The target is a flavodoxin-like domain-containing protein from unclassified Clostridia.

Target sequence: MKILIAYYSKTGNTQFVAEKLAEELSKENTVEVKKIELKKPLGIFKGSWEAIRGKEPEILDLGISPADYDMVCIGCPIWAFNPHPAFNSIVSQCGSLSGIKTAVFATHGGQKKNALGKMVERVKDKGAEKVLYADFMVEDKEKTARKIESFAINLLSGF

Starting nanobody, numbered sequentially along the chain: QVQLVESGGGSVQAGGSLRLSCVASGDLSGYNFRGWFRQAPGKEREGVAALVTSSGTAYYADSVKGRFTVSLDNAKNTVYLQMNSLKPEDTALYYCAAIRILGYGDGEVVLDFYWGQGTQVTVSA

Predicted starting complex, target first:
Amino acid sequence: MKILIAYYSKTGNTQFVAEKLAEELSKENTVEVKKIELKKPLGIFKGSWEAIRGKEPEILDLGISPADYDMVCIGCPIWAFNPHPAFNSIVSQCGSLSGIKTAVFATHGGQKKNALGKMVERVKDKGAEKVLYADFMVEDKEKTARKIESFAINLLSGF
Amino acid sequence: QVQLVESGGGSVQAGGSLRLSCVASGDLSGYNFRGWFRQAPGKEREGVAALVTSSGTAYYADSVKGRFTVSLDNAKNTVYLQMNSLKPEDTALYYCAAIRILGYGDGEVVLDFYWGQGTQVTVSA
Repeated sequence: MKILIAYYSKTGNTQFVAEKLAEELSKENTVEVKKIELKKPLGIFKGSWEAIRGKEPEILDLGISPADYDMVCIGCPIWAFNPHPAFNSIVSQCGSLSGIKTAVFATHGGQKKNALGKMVERVKDKGAEKVLYADFMVEDKEKTARKIESFAINLLSGF
Repeated sequence: QVQLVESGGGSVQAGGSLRLSCVASGDLSGYNFRGWFRQAPGKEREGVAALVTSSGTAYYADSVKGRFTVSLDNAKNTVYLQMNSLKPEDTALYYCAAIRILGYGDGEVVLDFYWGQGTQVTVSA
């Protein structure tokens, strides 16, 4: 399969998950990894408010066409019980996900609530049908690495 | 311990004004984000306005921009919400919050809240 992993990461936790997932999937697949950048950095106060309100900040143009891939995985950190606002922008900017295997993933510090459900809903609004998802609490890196391996297995067999 | 006490709620006709007050007591070190949230019957609690205590920078929900103003009186440790041009859809239980915003690990954001008990605002047509 041809697989796209697109993610936003302010520092490194979501990047770590995305890169390890790409390593696992690359064993038998072609994997492209794209780090998404904001046009303007979001500070902790404005970013927390925008996460609470579900805003869509400007991102740099990705040049992503989901139709070029068999599978698309989209990831972000969780801010203030919500997906980081950059996730909303990635999904809003991408084209139709109809007929494309779609997954979402998030890193968090324990306050995930329904953030993954909101992420699933947004990709379903773009035409995704069955959406696989996982969350990762990165402070436990060994547990995280095993969970990433399990998620990779599920992505290859669970659609 | 930390207490937040709202006041100034009540009933008003559409187009009217109310001013909510939130008096804070106790140790609020690190709680640098103050907010007003509301919950209408059958709806989830939503953020209305917020203020960064050190800079005075304010944020608003789109539905209240230009009508509501959040402000802080540091000497009284009091946050206000001035509500003008009130509409029936502004009817809700209004909560004051003191918010500590924490980084977690490397790039995640975690919130810690103190909440007031709420004050009712009712706007009749």

Nothing here has been measured: all structures and all effects on binding are computed predictions.

The first mutant carries Y59H in the binder's CDR2, where the tyrosine lies against target F45, K46 and W49. After Y59H, the predicted affinity is far lower than that of the starting design, which remains the running best. The mutant cannot be placed on the target with confidence. A smaller, more polar ring probably covers this aromatic patch poorly.

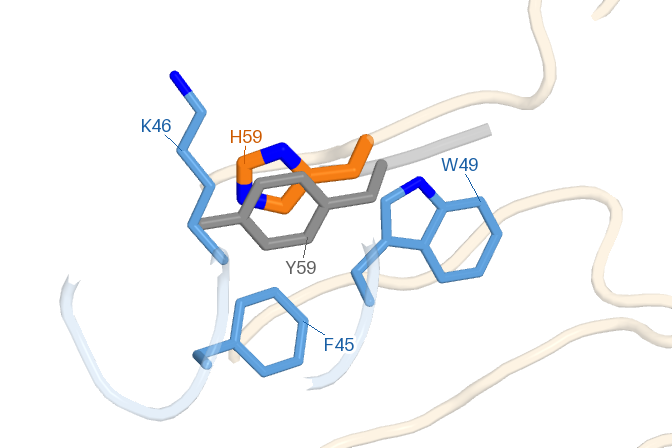
Y59H with target F45, K46 and W49, showing the old side chain in gray, the new one in orange and target residues in blue. Throughout, dashed lines are the polar contacts of just the one model drawn; some don't hold up in repeat predictions, and the text doesn't count them.

Binder E108, in CDR3, hydrogen-bonds to target N13 and T107 and also touches P77 and H108. Carrying E108D, the binder forms a predicted interaction weaker than that of the running best. The aspartate meets target H108 and G109 instead, and binder Y104 loses several contacts. One methylene shorter, the acid apparently cannot reach its former partners.

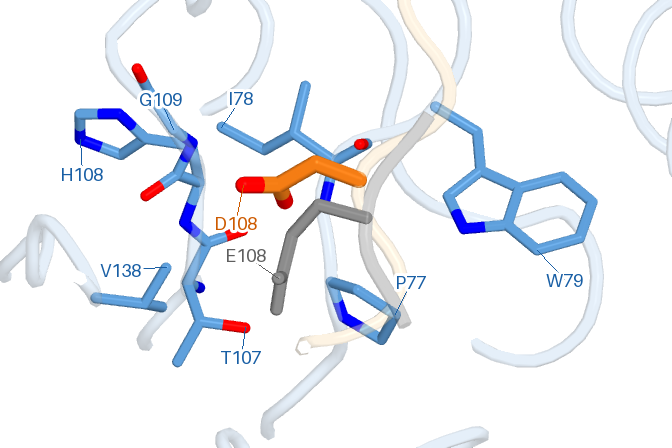
E108D with target P77, I78, W79, T107, H108, G109 and V138.

Next is V52P, at a CDR2 valine that rests on target F45. Predicted binding deteriorates sharply versus the running best. The proline makes no stable contact, and binder Y104 shifts from target H108, G109 and E139 toward I44. Proline restricts the backbone and removes an amide hydrogen, which may distort CDR2.

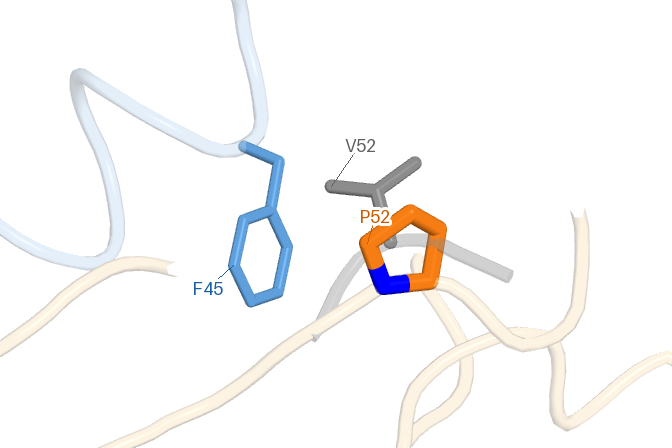
V52P with target F45.

V109Y alters a CDR3 valine that touches target I44 and W79 while its backbone hydrogen-bonds to that of I78 and A80. The mutation is predicted to be strongly unfavorable. No reliable binding geometry emerges. A tyrosine may be too bulky to let the two backbones pair.

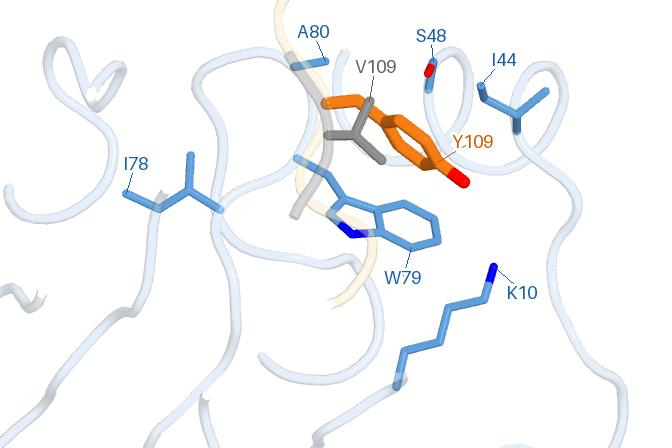
V109Y with target K10, I44, S48, I78, W79 and A80.

F33W and G107I come together. In CDR1, F33 contacts target F45; in CDR3, the backbone of G107 hydrogen-bonds to target T11 and W79. After both mutations, the predicted affinity is far lower. The mutant's placement is uncertain. Either larger side chain could crowd the interface, and their effects cannot be separated.

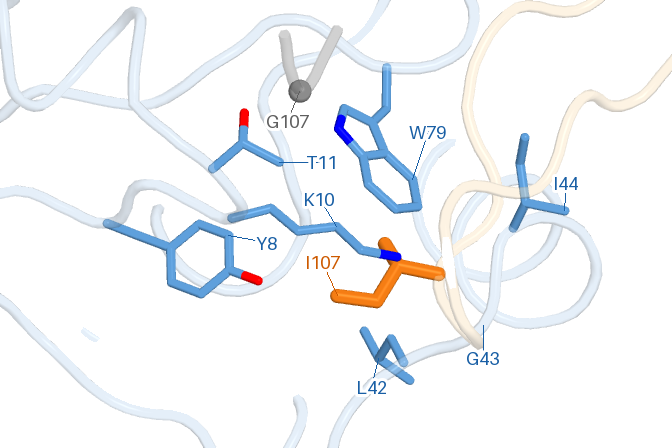
G107I, laid onto the earlier design's pose, with target Y8, K10, T11, L42, G43, I44 and W79.

The next mutant pairs Y104L with D106E in CDR3. Y104 touches target H108, G109, M137 and E139, hydrogen-bonding to the last, while D106 hydrogen-bonds to target T11. Carrying this pair, the binder forms a predicted interaction that roughly matches the running best, which is retained. L104 keeps only target G109, and E106 merely grazes K10, T11, I44 and W79. The lost contacts may be dispensable, or the mutations may offset each other.

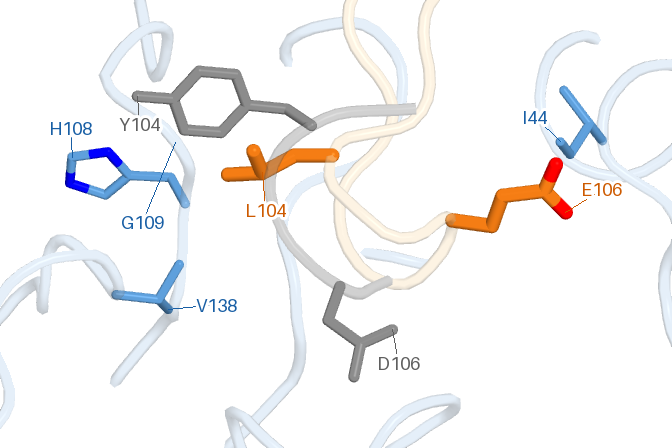
D106E and Y104L, with the old binder laid onto the new pose, beside target I44, H108, G109 and V138.

Now D106E, at the aspartate bonded to target T11, is combined with I101L, at a CDR3 isoleucine touching target I44 and F45. Predicted binding improves, and this double mutant becomes the running best. L101 keeps the same partners, while E106 makes only glancing contact. Leucine's different branching may suit the hydrophobic patch, but the contacts show no clear gain, and neither mutation can be credited alone.

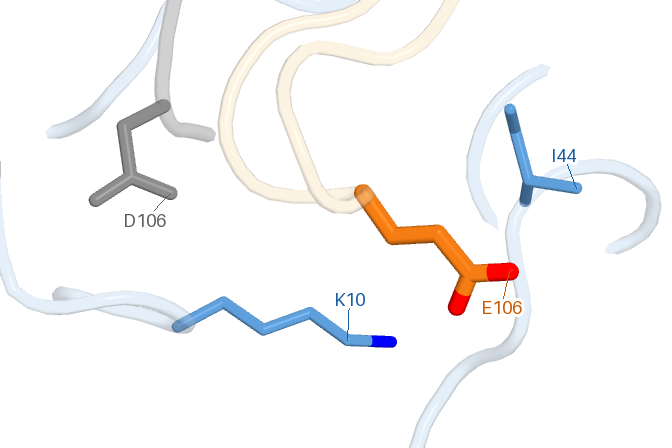
D106E, with the old binder laid onto the new pose, beside target K10 and I44.

G107N adds a side chain to a binder glycine whose backbone now bonds only to target W79. The prediction is strongly unfavorable. The asparagine hydrogen-bonds to target N13, while binder E108 loses its packing against target N13 and P77 and its bond to T107. In this background, the new residue seems to displace its neighbor.

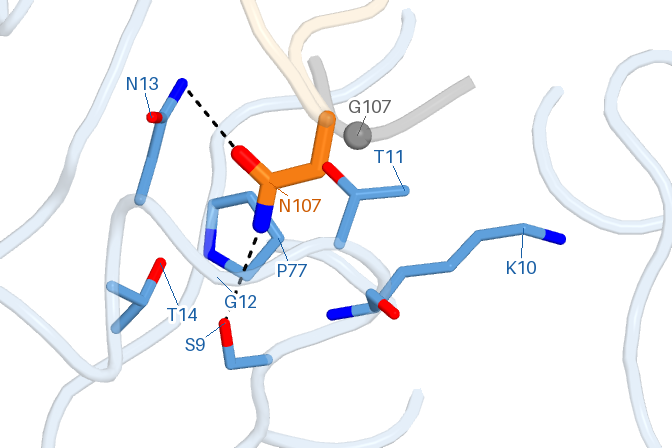
G107N with target S9, K10, T11, G12, N13, T14 and P77.

E106H and G107D replace the binder's loosely engaged glutamate and the glycine bonded to target W79. After these mutations, the predicted affinity is about the same, and neither is kept. The H106 backbone bonds to target T11, G12 and N13. D107 bonds to S9, T14 and backbone groups of the intervening loop, much as a phosphate might. Binder Y59 and L101 lose target F45, however, and binder E108 loses P77, possibly cancelling the gain.

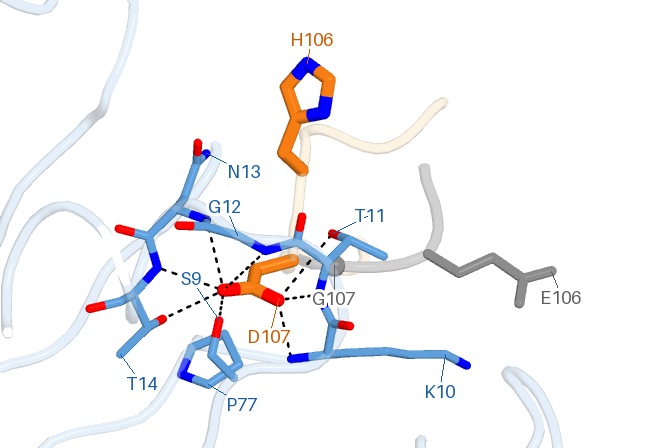
G107D and E106H with target S9, K10, T11, G12, N13, T14 and P77.

Y59H returns on the current running best, where the tyrosine still touches target F45, K46 and W49. Carrying it, the binder forms a far weaker predicted interaction. The histidine retains K46 and W49 but misses F45, suggesting that tyrosine is better able to span the patch.

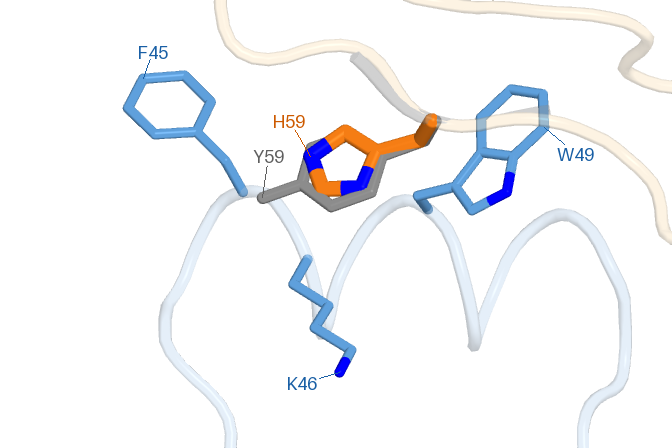
Y59H with target F45, K46 and W49.

G105R changes a CDR3 glycine that only brushes target T11. Predicted binding deteriorates versus the running best. The arginine finds no lasting partner, and binder L101 loses target F45. The glycine's flexibility may help the loop settle.

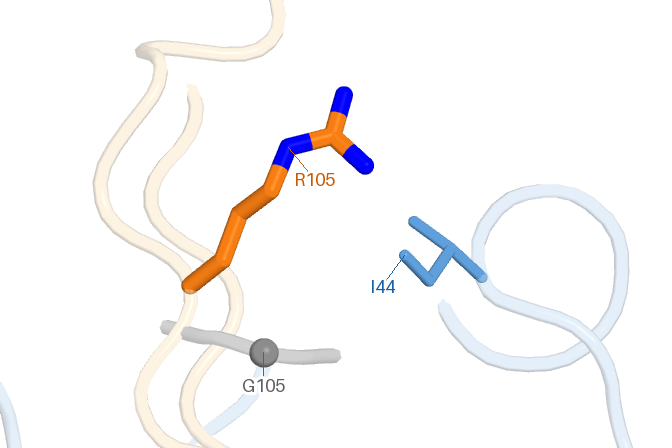
G105R with target I44.

G107P substitutes the binder glycine whose backbone bonds to target W79. This is predicted to be highly unfavorable. The proline loses that bond and touches target H108, while binder E108 moves from target N13 toward G109 and Q111. The rigid ring probably reroutes the loop.

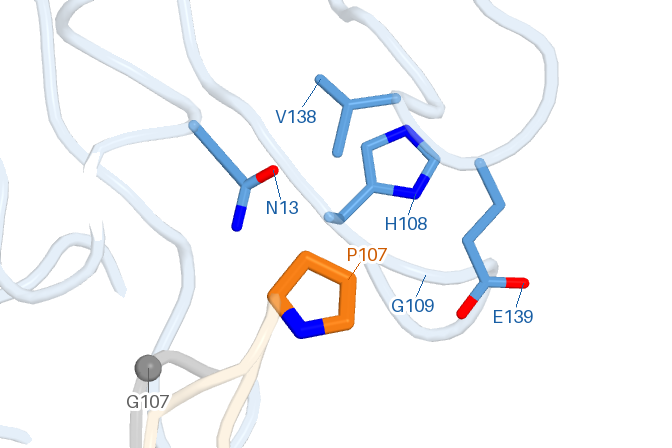
G107P, with the old binder laid onto the new pose, beside target N13, H108, G109, V138 and E139.

F33L and Y59F alter two binder residues that share target F45, with Y59 also reaching K46 and W49. After the pair, the predicted affinity is far lower. Both new residues keep their partners, so the contacts do not explain the drop. The ring at 33, the hydroxyl at 59, or both may matter.

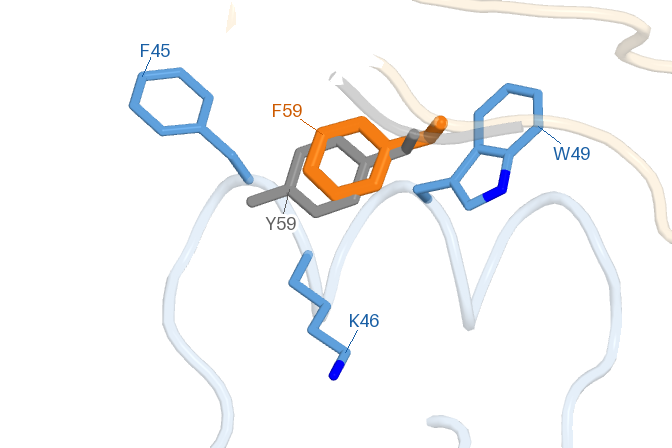
Y59F with target F45, K46 and W49.

L111A trims a CDR3 leucine that lies against target A80 and F81 and bonds through its backbone to target Q111. Carrying L111A, the binder forms a stronger predicted interaction and becomes the running best. Alanine preserves these contacts, and the backbone of binder E106 gains a bond to target G12. Less bulk may let the loop seat more comfortably.

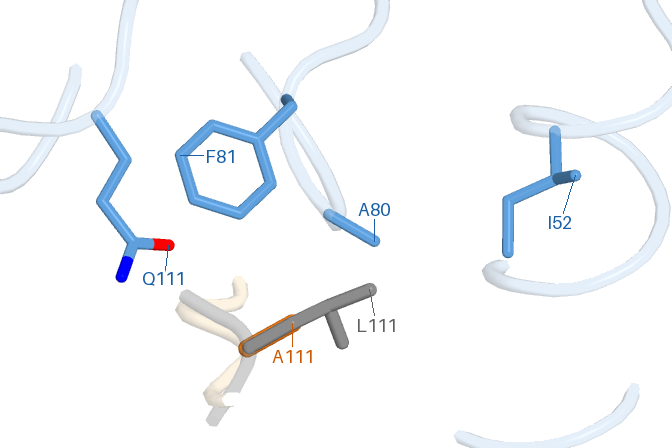
L111A with target I52, A80, F81 and Q111.

G107N is now made alongside binder A111, with the glycine's backbone bonded to target T11 and W79. Predicted binding improves, making this the running best. The asparagine hydrogen-bonds to target S9 and T14 and the backbone of K10 and T11, keeps the W79 bond, and leaves binder E108 in place. Binder Y104 and G105 gain contacts, although E106 loses its backbone bonds. Only L111A separates this mutant from the earlier G107N mutant, so the alanine probably lets the loop accommodate asparagine.

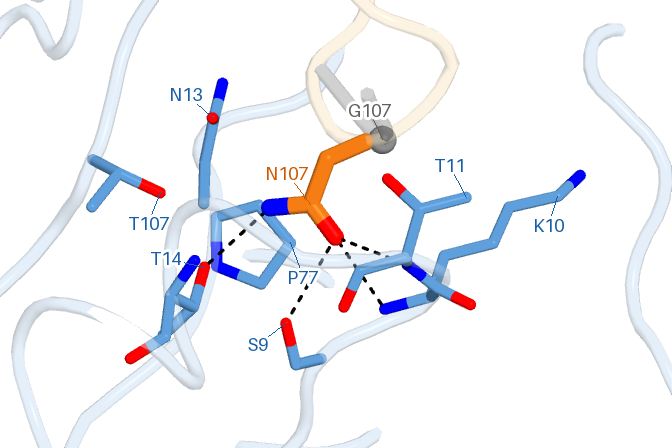
G107N with target S9, K10, T11, N13, T14, P77 and T107.

N32F replaces a CDR1 asparagine that touches target F45. The prediction is strongly unfavorable. The phenylalanine still touches F45, but binder Y104 loses target H108 and M137, and binder N107 loses its bond to S9. The added bulk may shift the binder enough to disturb CDR3.

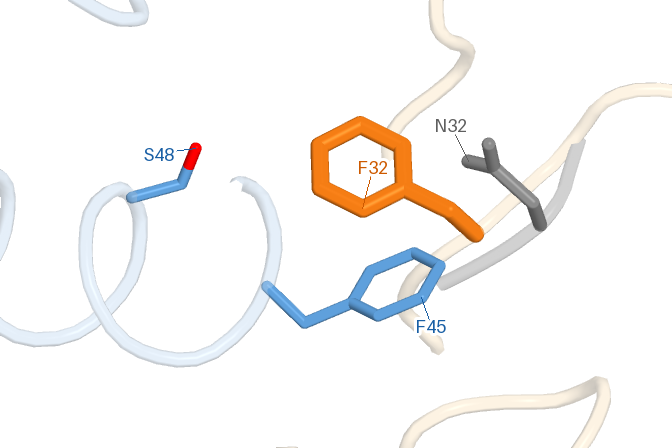
N32F with target F45 and S48.

N107Y changes the binder asparagine that hydrogen-bonds within the target's S9 to T14 loop. After N107Y, the predicted affinity is lower. The tyrosine keeps only contact with target T11 and the backbone bond to W79, and binder Y104 loses target H108, G109 and M137. The ring seems too large to enter this polar pocket.

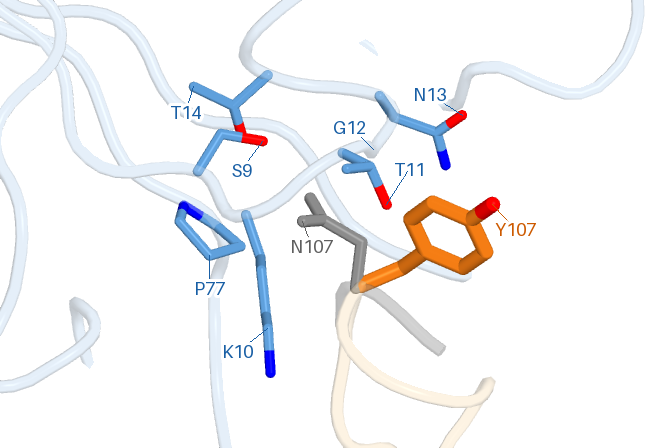
N107Y with target S9, K10, T11, G12, N13, T14 and P77.

F33N replaces the CDR1 phenylalanine resting on target F45. Carrying it, the binder forms a far weaker predicted interaction than the running best. No trustworthy arrangement of the complex is found. A small amide probably cannot replace the ring's packing against F45.

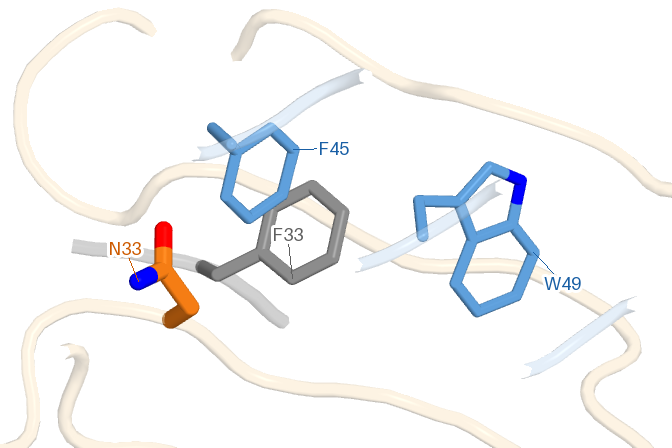
F33N with target F45 and W49.

The best design overall carries I101L, D106E, G107N and L111A. Its interface is confidently modelled, and it is predicted to bind far better than the starting nanobody.

Final sequence: QVQLVESGGGSVQAGGSLRLSCVASGDLSGYNFRGWFRQAPGKEREGVAALVTSSGTAYYADSVKGRFTVSLDNAKNTVYLQMNSLKPEDTALYYCAAIRLLGYGENEVVADFYWGQGTQVTVSA

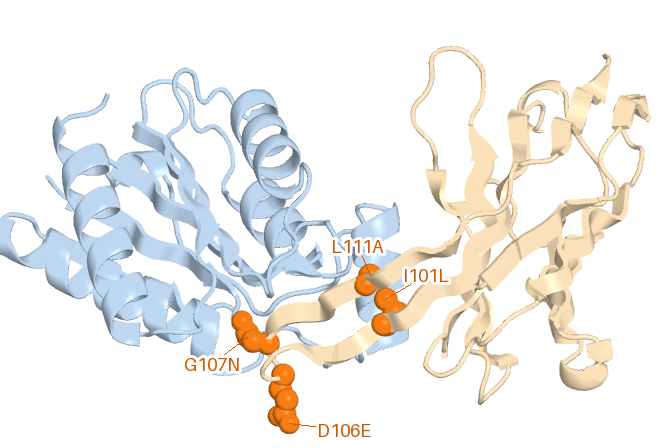
The whole final complex, with the target in pale blue, the binder in pale orange and side chains that differ from the start as orange spheres.

The predictions favor a binder that covers the target's hydrophobic helix face at I44, F45 and W49. Binder F33, V52 and Y59 belong here, together with a modest side chain such as N32 and an aliphatic one such as L101. Every mutant altered at 32, 33, 52 or 59 is predicted to bind far worse. Framework E46 and D62 form salt bridges with target R53 and K55, though neither is tested.

In CDR3, the predictions favor a long acid at 108 to reach target N13 and T107, a compact valine at 109 for backbone pairing with I78 and A80, and alanine at 111 against A80 and F81. With that alanine present, asparagine at 107 suits the target's polar S9 to T14 loop. Binder positions 104 and 106 appear more tolerant, though they change only in paired mutations. The substitutions to avoid are proline at 52 or 107, bulky side chains at 32, 105, 107 or 109, and a shorter acid at 108. A new contact seems to help only when the existing ones around it can largely stay in place.